# Reworking a three-helix minibinder against a Tll0287-like domain

The target is a Tll0287-like domain-containing protein from Flavobacteriales.

Target sequence: MKKIFYSAWAAVLFSCQPSHSPLSESEQSVFLAKGDSIATQSQLALLGHVSAQMKAGGASQAVNFCNEKAIPLTDSLSQNYQVEIQRLTDKNRNPNNTLSTEQDKEAWQQLFTQMQSKTMPNHLLIEGEDAVYYYKAIPLGMPTCLACHGNPSKDIAPETLAIISSKYPEDKAIGYTQGELRGMWKIKMNK

Starting binder sequence: NQMEIAKDIMEFFVEYRLEQGGLSDDLRRLDEDFREKQRQATSEEDAVRLLQEYMEFEQSYYQ

Modelled complex:
Amino acid sequence: MKKIFYSAWAAVLFSCQPSHSPLSESEQSVFLAKGDSIATQSQLALLGHVSAQMKAGGASQAVNFCNEKAIPLTDSLSQNYQVEIQRLTDKNRNPNNTLSTEQDKEAWQQLFTQMQSKTMPNHLLIEGEDAVYYYKAIPLGMPTCLACHGNPSKDIAPETLAIISSKYPEDKAIGYTQGELRGMWKIKMNK
Amino acid sequence: NQMEIAKDIMEFFVEYRLEQGGLSDDLRRLDEDFREKQRQATSEEDAVRLLQEYMEFEQSYYQ
Repeated sequence: MKKIFYSAWAAVLFSCQPSHSPLSESEQSVFLAKGDSIATQSQLALLGHVSAQMKAGGASQAVNFCNEKAIPLTDSLSQNYQVEIQRLTDKNRNPNNTLSTEQDKEAWQQLFTQMQSKTMPNHLLIEGEDAVYYYKAIPLGMPTCLACHGNPSKDIAPETLAIISSKYPEDKAIGYTQGELRGMWKIKMNK
Repeated sequence: NQMEIAKDIMEFFVEYRLEQGGLSDDLRRLDEDFREKQRQATSEEDAVRLLQEYMEFEQSYYQ
């Protein structure tokens, strides 16, 4: 009978899955809001400094700032918010920003898929045993980003490229086009 | 002050694009409209949201 077949199909499609998070929906919402607030403030702090350096002395001055100050900046933010904050990427300029764990690689792939499908939220929450992890995509969103991360023969001034090569001899963070996934914030929050 | 930071970033991003040139009249007007909305923002939340919207618009438009 047609009714029995539809009922069985609907039950299968809407059945509760056993792998739901041990965090309640309200707890997940709190961690999402906290992670988003911290990632937003971290991005503002970084963009504020980078923009000021670009305005003062162009892309080459911004690269020097990132070489000397970007990690101290994220460490200071981590202390202020009492969480661990990292900026991670699959094509790192700084060797300390690589995808080092299987969880980070999974998070990267999920954010990459979200960006390719153009479905936003551009973030995700992963619950670990003793921590909750918030990841937020960092797209190469503005034309100013191409001055350091774009096509080396088209977008990056020779002076800037020379500084990149000198300061980051194993740099992988060039050849981007606007809109690509450049990096992600990783915020580790204790339960 | 997060409002001032968000406003300063958008001013720089819009100035950068306008100074590079080569924008269509429509894109130029959109950049100017975002800048004007940001200048009028009176709360930190609005200034941060407007900057995020501007960056998402630019990312989306070029994909």

No binding was measured for anything described here: the structures and the outcomes alike are computed, and every effect is a prediction.

## Helix 1 and helix 3

The first design made four replacements in the starting binder: Gln2Asp and Arg17Gln in helix 1, and Leu51Phe and Tyr54Leu in helix 3. It ranked far worse, and the starting binder remained the working design. Before the change, the binder's Gln2 hydrogen-bonded to the target's Gln41, Arg17 lay against Pro143, Tyr54 covered Met142, and Leu51 only grazed Leu44. Afterwards the model could not place the binder reliably, so there are no new contacts to compare. Losing the aromatic ring over Met142 may have contributed, but the four changes cannot be separated.

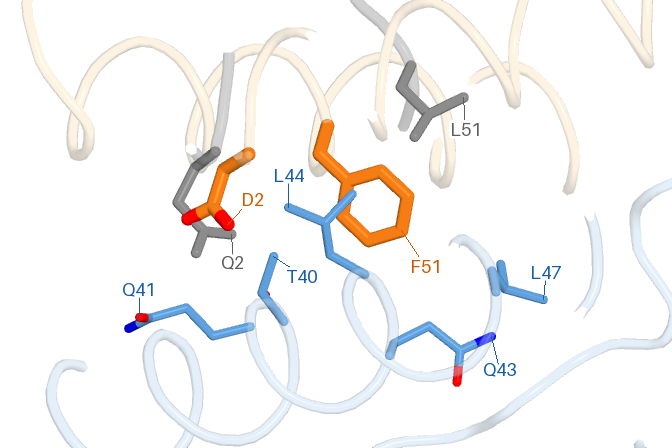
Gln2Asp and Leu51Phe near the target's Gln41 and Leu44, with old side chains in gray, new ones in orange and target residues in blue. Only one of the repeated predictions is pictured each time, with dashes for its possible hydrogen bonds; only those that persist from model to model count as bonds in the text.

The second design combined Phe13Ala in helix 1, Arg28Val in helix 2, and Met55Glu and Gln59Ile in helix 3. It ranked better and became the working design. Gln59 had touched only the target's Pro139; Ile59 reached Pro139, Gly141 and Gly179. Glu55 gave up Met55's contact with Leu47 but kept Met142 and added Gly141. Ala13 traded Met142 and Thr144 for Pro143, while position 28 met the target neither before nor after. The broader nonpolar contact of Ile59 is a plausible source of the gain, though the other changes may share in it.

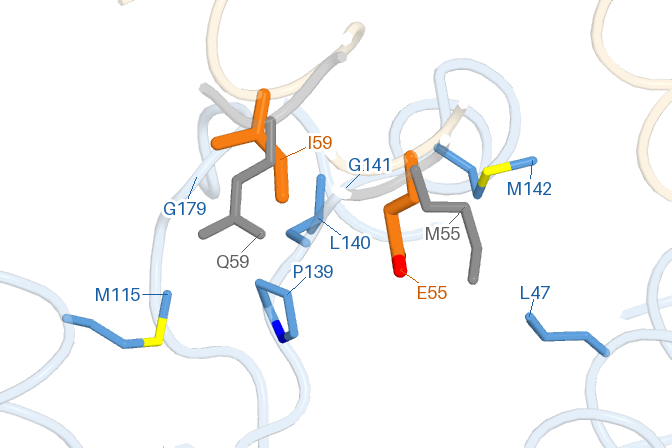
Gln59Ile and Met55Glu beside the target's Pro139, Gly141, Met142 and Gly179.

The third design took Gln2Leu and Ala13Phe in helix 1 with Ile59Asn in helix 3. Its predicted affinity was lower, and the working design stayed as it was. Leu2 held the target's Gln41 and Leu44 by contact alone, without the hydrogen bond to Gln41. Phe13 recovered Met142 and Thr144, and binder residues Phe12, Val48 and Glu58 each gained a contact. Asn59, however, kept only light touches around Gly141 and Gly179. A polar side chain probably suits that spot less well than Ile, although the loss cannot be pinned on it alone.

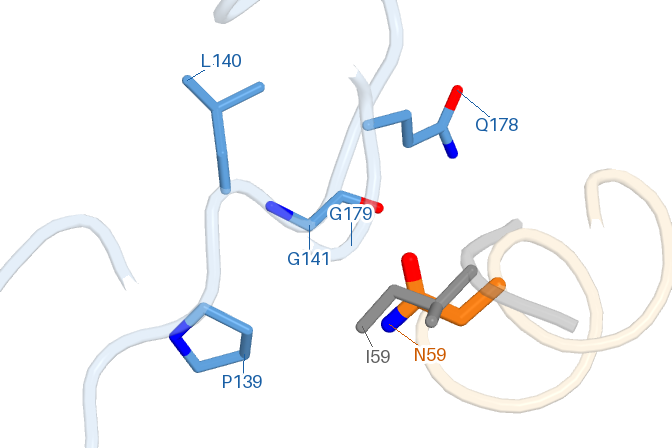
Ile59Asn beside the target's Pro139, Leu140, Gly141, Gln178 and Gly179.

## The end of the interface near Gln41 and Leu44

The next design carried Gln2Leu in helix 1, Asp31His in helix 2 and Val48Ile in helix 3. It was computed to be favorable and became the working design. Leu2 again exchanged the hydrogen bond to the target's Gln41 for contact with Gln41 and Leu44. Val48 had brushed Thr40 and Leu44; the larger Ile48 settled firmly against Leu44, which binder residue Ile9 now touched too. Position 31 stayed clear of the target. More nonpolar surface around Leu44 probably helped, with Leu2 and Ile48 both candidates for the credit.

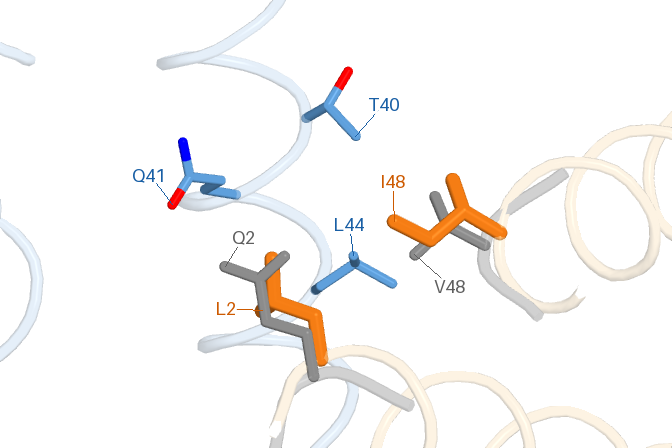
Gln2Leu and Val48Ile around the target's Thr40, Gln41 and Leu44.

## Position 12 and the Ser51 to Lys55 stretch

Next came Phe12Gln in helix 1, Glu55Asp and Glu58Arg in helix 3, and Gln63Leu in the loop at the end of the chain. This design ranked far worse, leaving the working design in place. Phe12 had touched the target's Ser51, Met54, Lys55 and Thr144, and Glu58 had rested on Pro143 and hydrogen-bonded to Gln178. The new model gave no dependable placement. Swapping an aromatic ring for a polar side chain at position 12 is a likely weakness, but three other changes came with it.

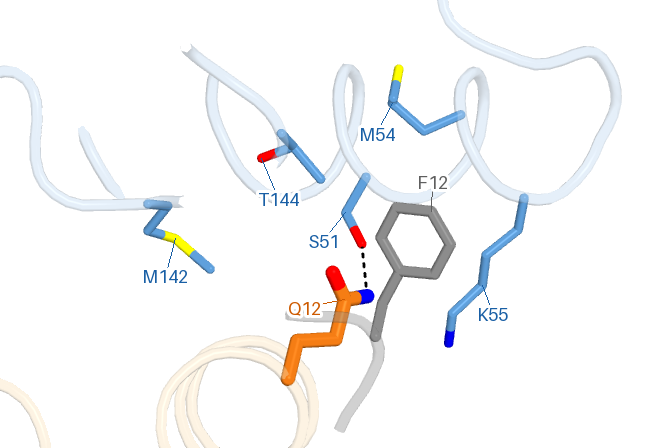
Phe12Gln near the target's Ser51, Met54, Lys55, Met142 and Thr144.

A narrower design paired Phe12Met with Glu55Asp. It was expected to hurt binding badly and was not carried forward. Yet Met12 touched the same four target residues as Phe12, and Asp55 still met Gly141 and Met142. The visible loss was next door, where binder residue Ile9 no longer touched the target's Leu44 or Gly48. Met is nonpolar but has no aromatic ring, which may matter here; the contacts do not account for so large a drop.

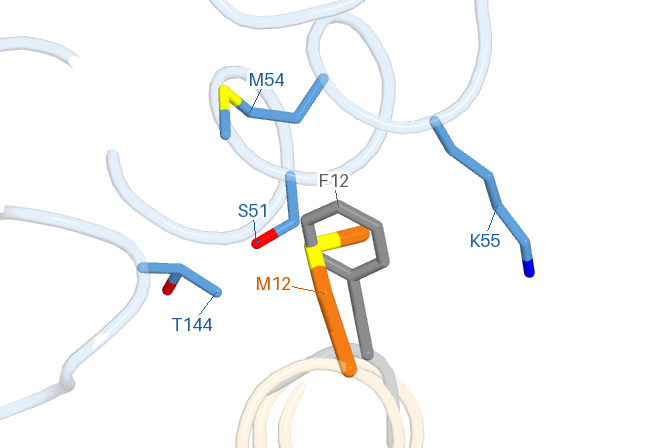
Phe12Met against the target's Ser51, Met54, Lys55 and Thr144.

The following design brought together Ala6Ile and Phe12Leu in helix 1 with Glu55Met and Ile59Arg in helix 3. Its predicted affinity was far lower, so the working design was unchanged. Leu12 lost the target's Lys55, and Arg59 kept Gly179 but not Pro139 or Gly141. Ile6 gained Leu44, while its neighbors Leu2 and Ile5 both lost that residue, and Leu2 lost Gln41 as well. The bulkier side chain at position 6 may have displaced them, one possible cause among several.

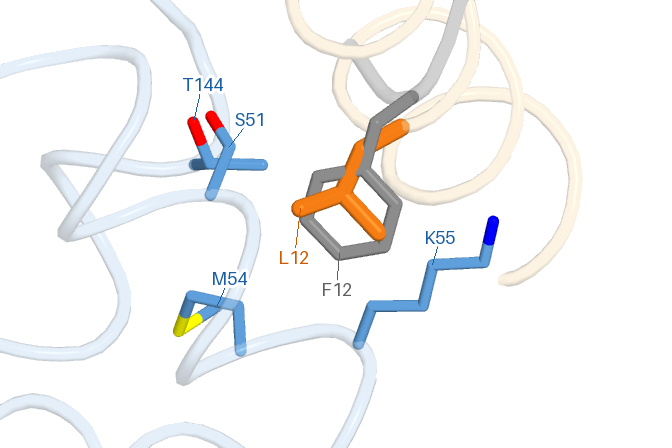
Phe12Leu against the target's Ser51, Met54, Lys55 and Thr144.

Phe12Leu was then tried with Arg17Tyr, also in helix 1, and Gln63His in the end loop. The design ranked far worse and was set aside. In the working design, Arg17 lay on the target's Pro143 and hydrogen-bonded to Gln178, while Gln63 made slight contact with Gln178 and Gly179. The new pose was too uncertain to show what replaced these contacts. The loss of the ring at position 12 is again a suspect, but not an isolated one.

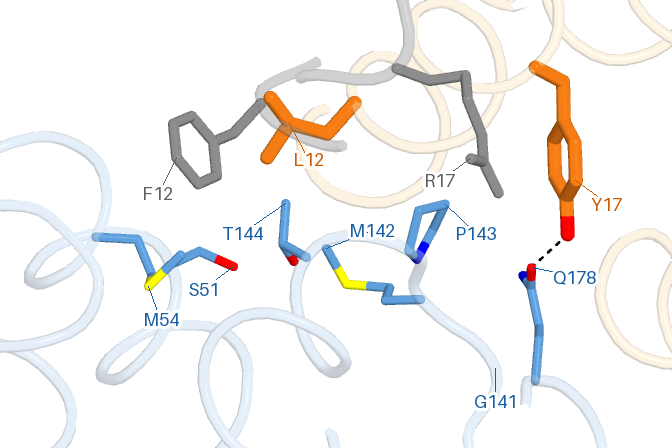
Phe12Leu and Arg17Tyr near the target's Ser51, Met54, Pro143, Thr144 and Gln178.

Another design held Phe12Met and Tyr16Phe in helix 1, plus Glu55Phe and Glu58Gln in helix 3. It was computed to be strongly unfavorable, and the working design stood. Tyr16 had rested on the target's Pro143 and Thr144, Glu55 on Gly141 and Met142, and Glu58 had supplied its hydrogen bond to Gln178. No trustworthy pose emerged to show their fate. Two of the replacements removed a negative charge, which may have mattered, but the result belongs to all four.

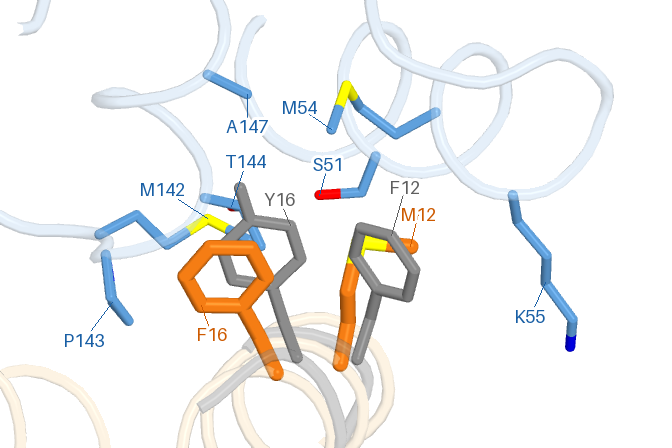
Phe12Met and Tyr16Phe near the target's Ser51, Met54, Lys55, Pro143 and Thr144.

## From Leu44 across to Pro139 and Pro143

The next design joined Ala6Phe in helix 1 to Leu51Val and Ile59Leu in helix 3. It ranked far worse, and the working design was kept. Phe6 moved from a light touch to full contact with the target's Leu44, but binder residues Leu2 and Ile5 lost theirs. Val51 shifted from Met142 to Leu44, and Leu59 lost Gly179. New contacts, including a salt bridge between the binder's Asp8 and the target's Lys55, did not rescue the ranking. As with Ile6, crowding by a larger side chain is a reasonable inference.

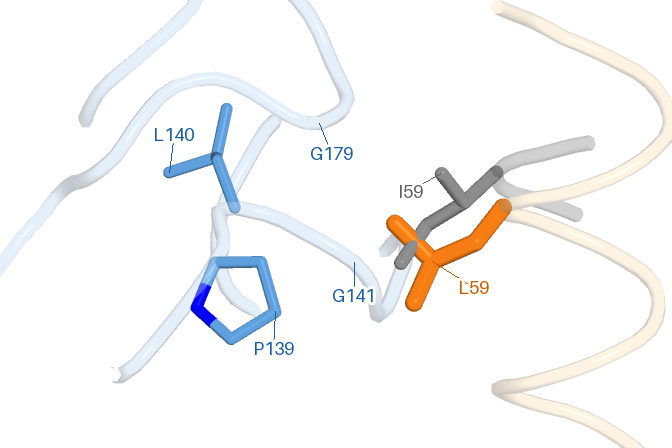
Ile59Leu beside the target's Pro139, Leu140, Gly141 and Gly179.

Ala6Val and Tyr16Met in helix 1 were next combined with Leu51Gln in helix 3. Predicted affinity was lower, and nothing was carried forward. Val6 gained the target's Leu44 as Ile5 lost it. Met16 kept Pro143 and Thr144 and even added Met54, so contact count alone would mislead here. Gln51 retained only a faint touch on Leu44 and Met142, where Leu51 had sat squarely on Met142. A polar side chain probably serves less well there, though its share of the loss is unknown.

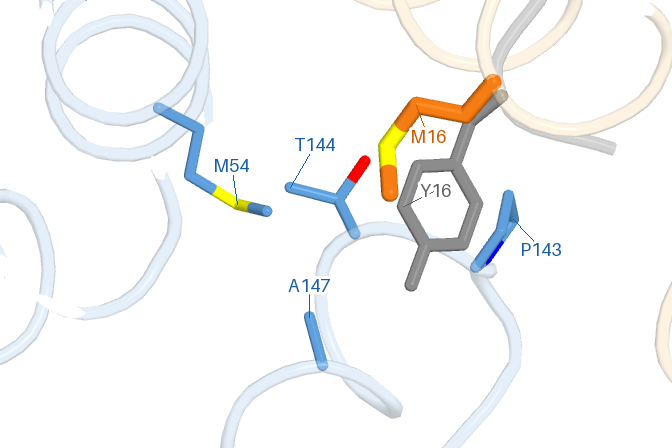
Tyr16Met near the target's Met54, Pro143, Thr144 and Ala147.

## The far end of helix 3 and the loop

The next design paired Glu4Gln in helix 1 with Tyr62Phe near the end of helix 3. It ranked better and became the working design. Position 4 had no lasting contact with the target in either version, and Phe62 grazed the target's Gln178 much as Tyr62 had. Glu4Gln removed a negative charge and Tyr62Phe a hydroxyl group, but the contacts do not explain the gain or show which replacement produced it.

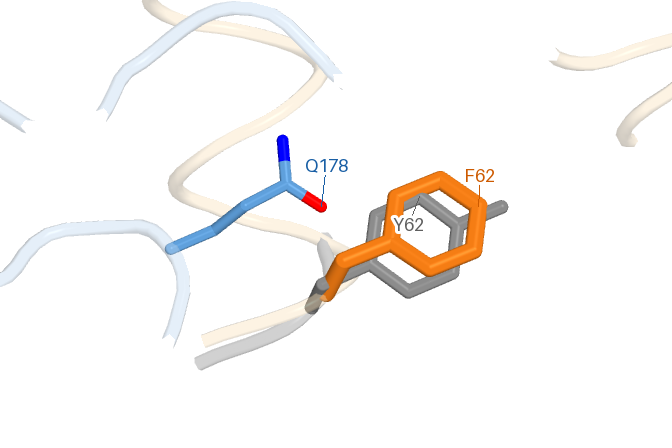
Tyr62Phe beside the target's Gln178.

Four replacements followed: Ala13Gln and Arg17Tyr in helix 1, Phe62His in helix 3 and Gln63Glu in the loop. The design was expected to hurt binding, and the working design remained. Gln13 formed hydrogen bonds with the target's Ser51 and Thr144, a real addition. Against that, Tyr17 kept Pro143 but lost the hydrogen bond to Gln178, Glu58 lost its own bond to Gln178, and Glu63 lost the one Gln63 had made to Lys118. The new polar contacts probably did not make up for those lost.

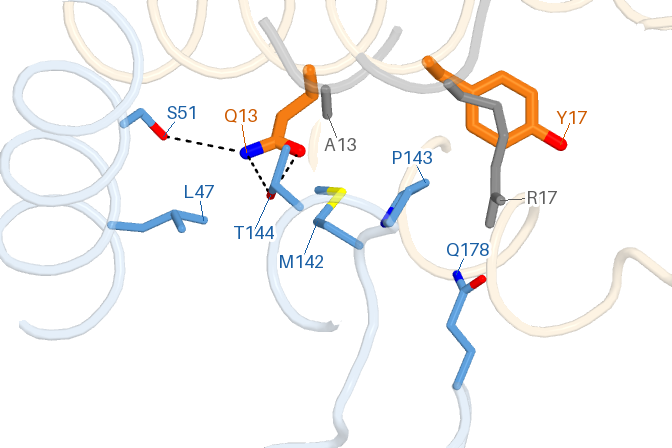
Ala13Gln and Arg17Tyr near the target's Ser51, Met142, Pro143, Thr144 and Gln178.

## Position 12 with its neighbors

Phe12Leu was next paired with Glu55Asp. This design ranked worse and was not adopted. Leu12 kept the target's Ser51 and Thr144 but lost Met54 and Lys55, and binder residue Ile9 lost Leu44. Asp55 held Gly141 and Met142, and its side chain gained a hydrogen bond to Met142's backbone. Leu is smaller than Phe and has no ring, which fits the narrower contact at position 12.

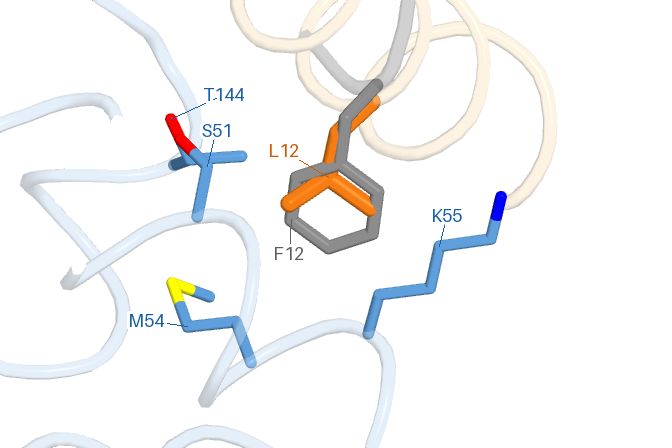
Phe12Leu against the target's Ser51, Met54, Lys55 and Thr144.

The next design changed Phe12Ile in helix 1 and Tyr54Arg in helix 3. Its predicted affinity was far lower, so the working design did not change. Ile12 kept the target's Ser51 and Lys55 but lost Met54 and Thr144. Arg54 left Met142 for a glancing touch on Pro143, and binder residues Leu51 and Glu55 lost Met142 too. Putting a charged side chain in place of an aromatic one facing Met142 probably hurt, alongside the change at position 12.

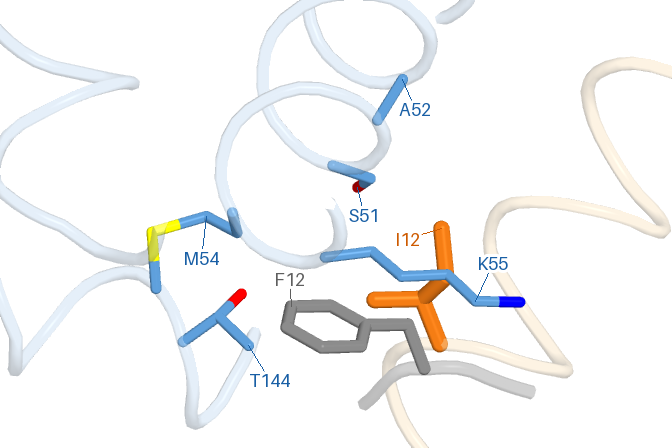
Phe12Ile near the target's Ser51, Met54, Lys55 and Thr144.

Leu2Phe and Phe12Leu in helix 1 were then joined with Ile48Arg and Gln52Tyr in helix 3. The design was computed to be strongly unfavorable and was dropped. Phe2 kept the target's Leu44 but lost Gln41, and Leu12 lost Met54 and Thr144. Arg48 still touched Leu44, but binder residues Ile5 and Ile9 no longer did. A charged side chain is probably a poor partner for nonpolar Leu44, although no single change can be blamed.

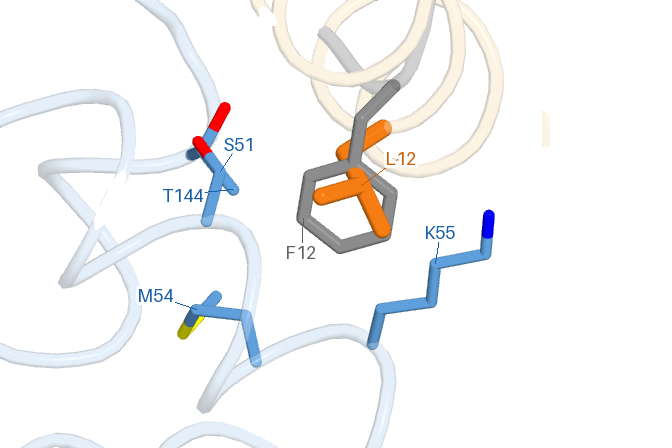
Phe12Leu against the target's Ser51, Met54, Lys55 and Thr144.

## Positions facing away from the target

The next design held Met10His in helix 1, Asp26Glu in helix 2, and Glu45Val and Ser60Asp in helix 3. It ranked about the same as the working design, which was kept. None of the four positions had a lasting contact with the target before or after, which fits the absence of a clear effect.

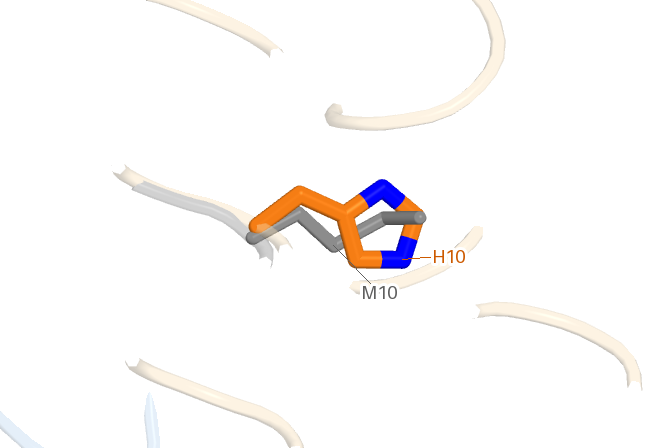
Met10His, with no target residue close enough to be drawn.

The best design overall was therefore the one completed by Glu4Gln and Tyr62Phe, which ranked far better than the starting binder.

Final binder sequence: NLMQIAKDIMEFAVEYRLEQGGLSDDLVRLHEDFREKQRQATSEEDAIRLLQEYEEFEISYFQ

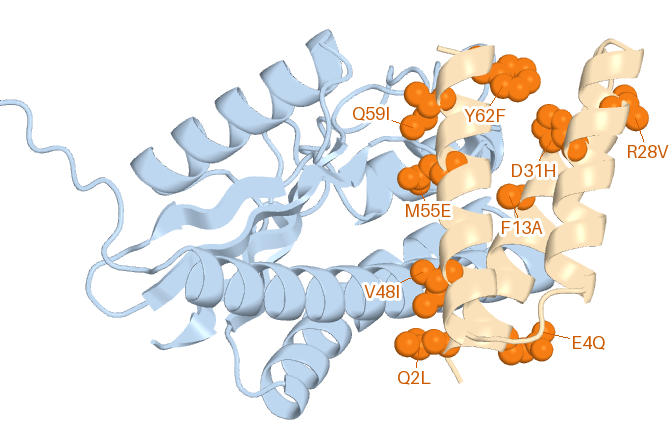
The whole final complex, with the target in pale blue, the binder in pale orange and the side chains that differ from the start as orange spheres.

## What this target wants from a binder

The predictions favor a nonpolar patch around the target's Leu44, built from Leu2, Ile5, Ile9 and Ile48 of the binder, with a small Ala at position 6. Every larger side chain tried at position 6 gained Leu44 while at least one neighbor lost it.

Position 12 favors Phe. Gln, Met, Leu and Ile all appeared in designs that ranked worse, though never alone, and Met did so despite keeping the same contacts.

Across the target's Pro139 to Thr144 stretch, the predictions favor Ala13, Tyr16, Leu51, Tyr54, Glu55 and Ile59. Asn, Arg and Leu at position 59 all came in losing combinations, as did Asp, Met and Phe at position 55. Near Gln178 and Lys118, they favor keeping the hydrogen-bonding side chains Arg17, Glu58 and Gln63.

What to avoid, on this evidence, is a polar or charged side chain facing Leu44 or Met142, extra bulk at position 6, and trust in contact counts alone. Glu55 is a reminder that the rule has exceptions, since it touches Met142 in the best design. Most replacements were tested in groups, so these preferences are best treated as hypotheses to test one position at a time.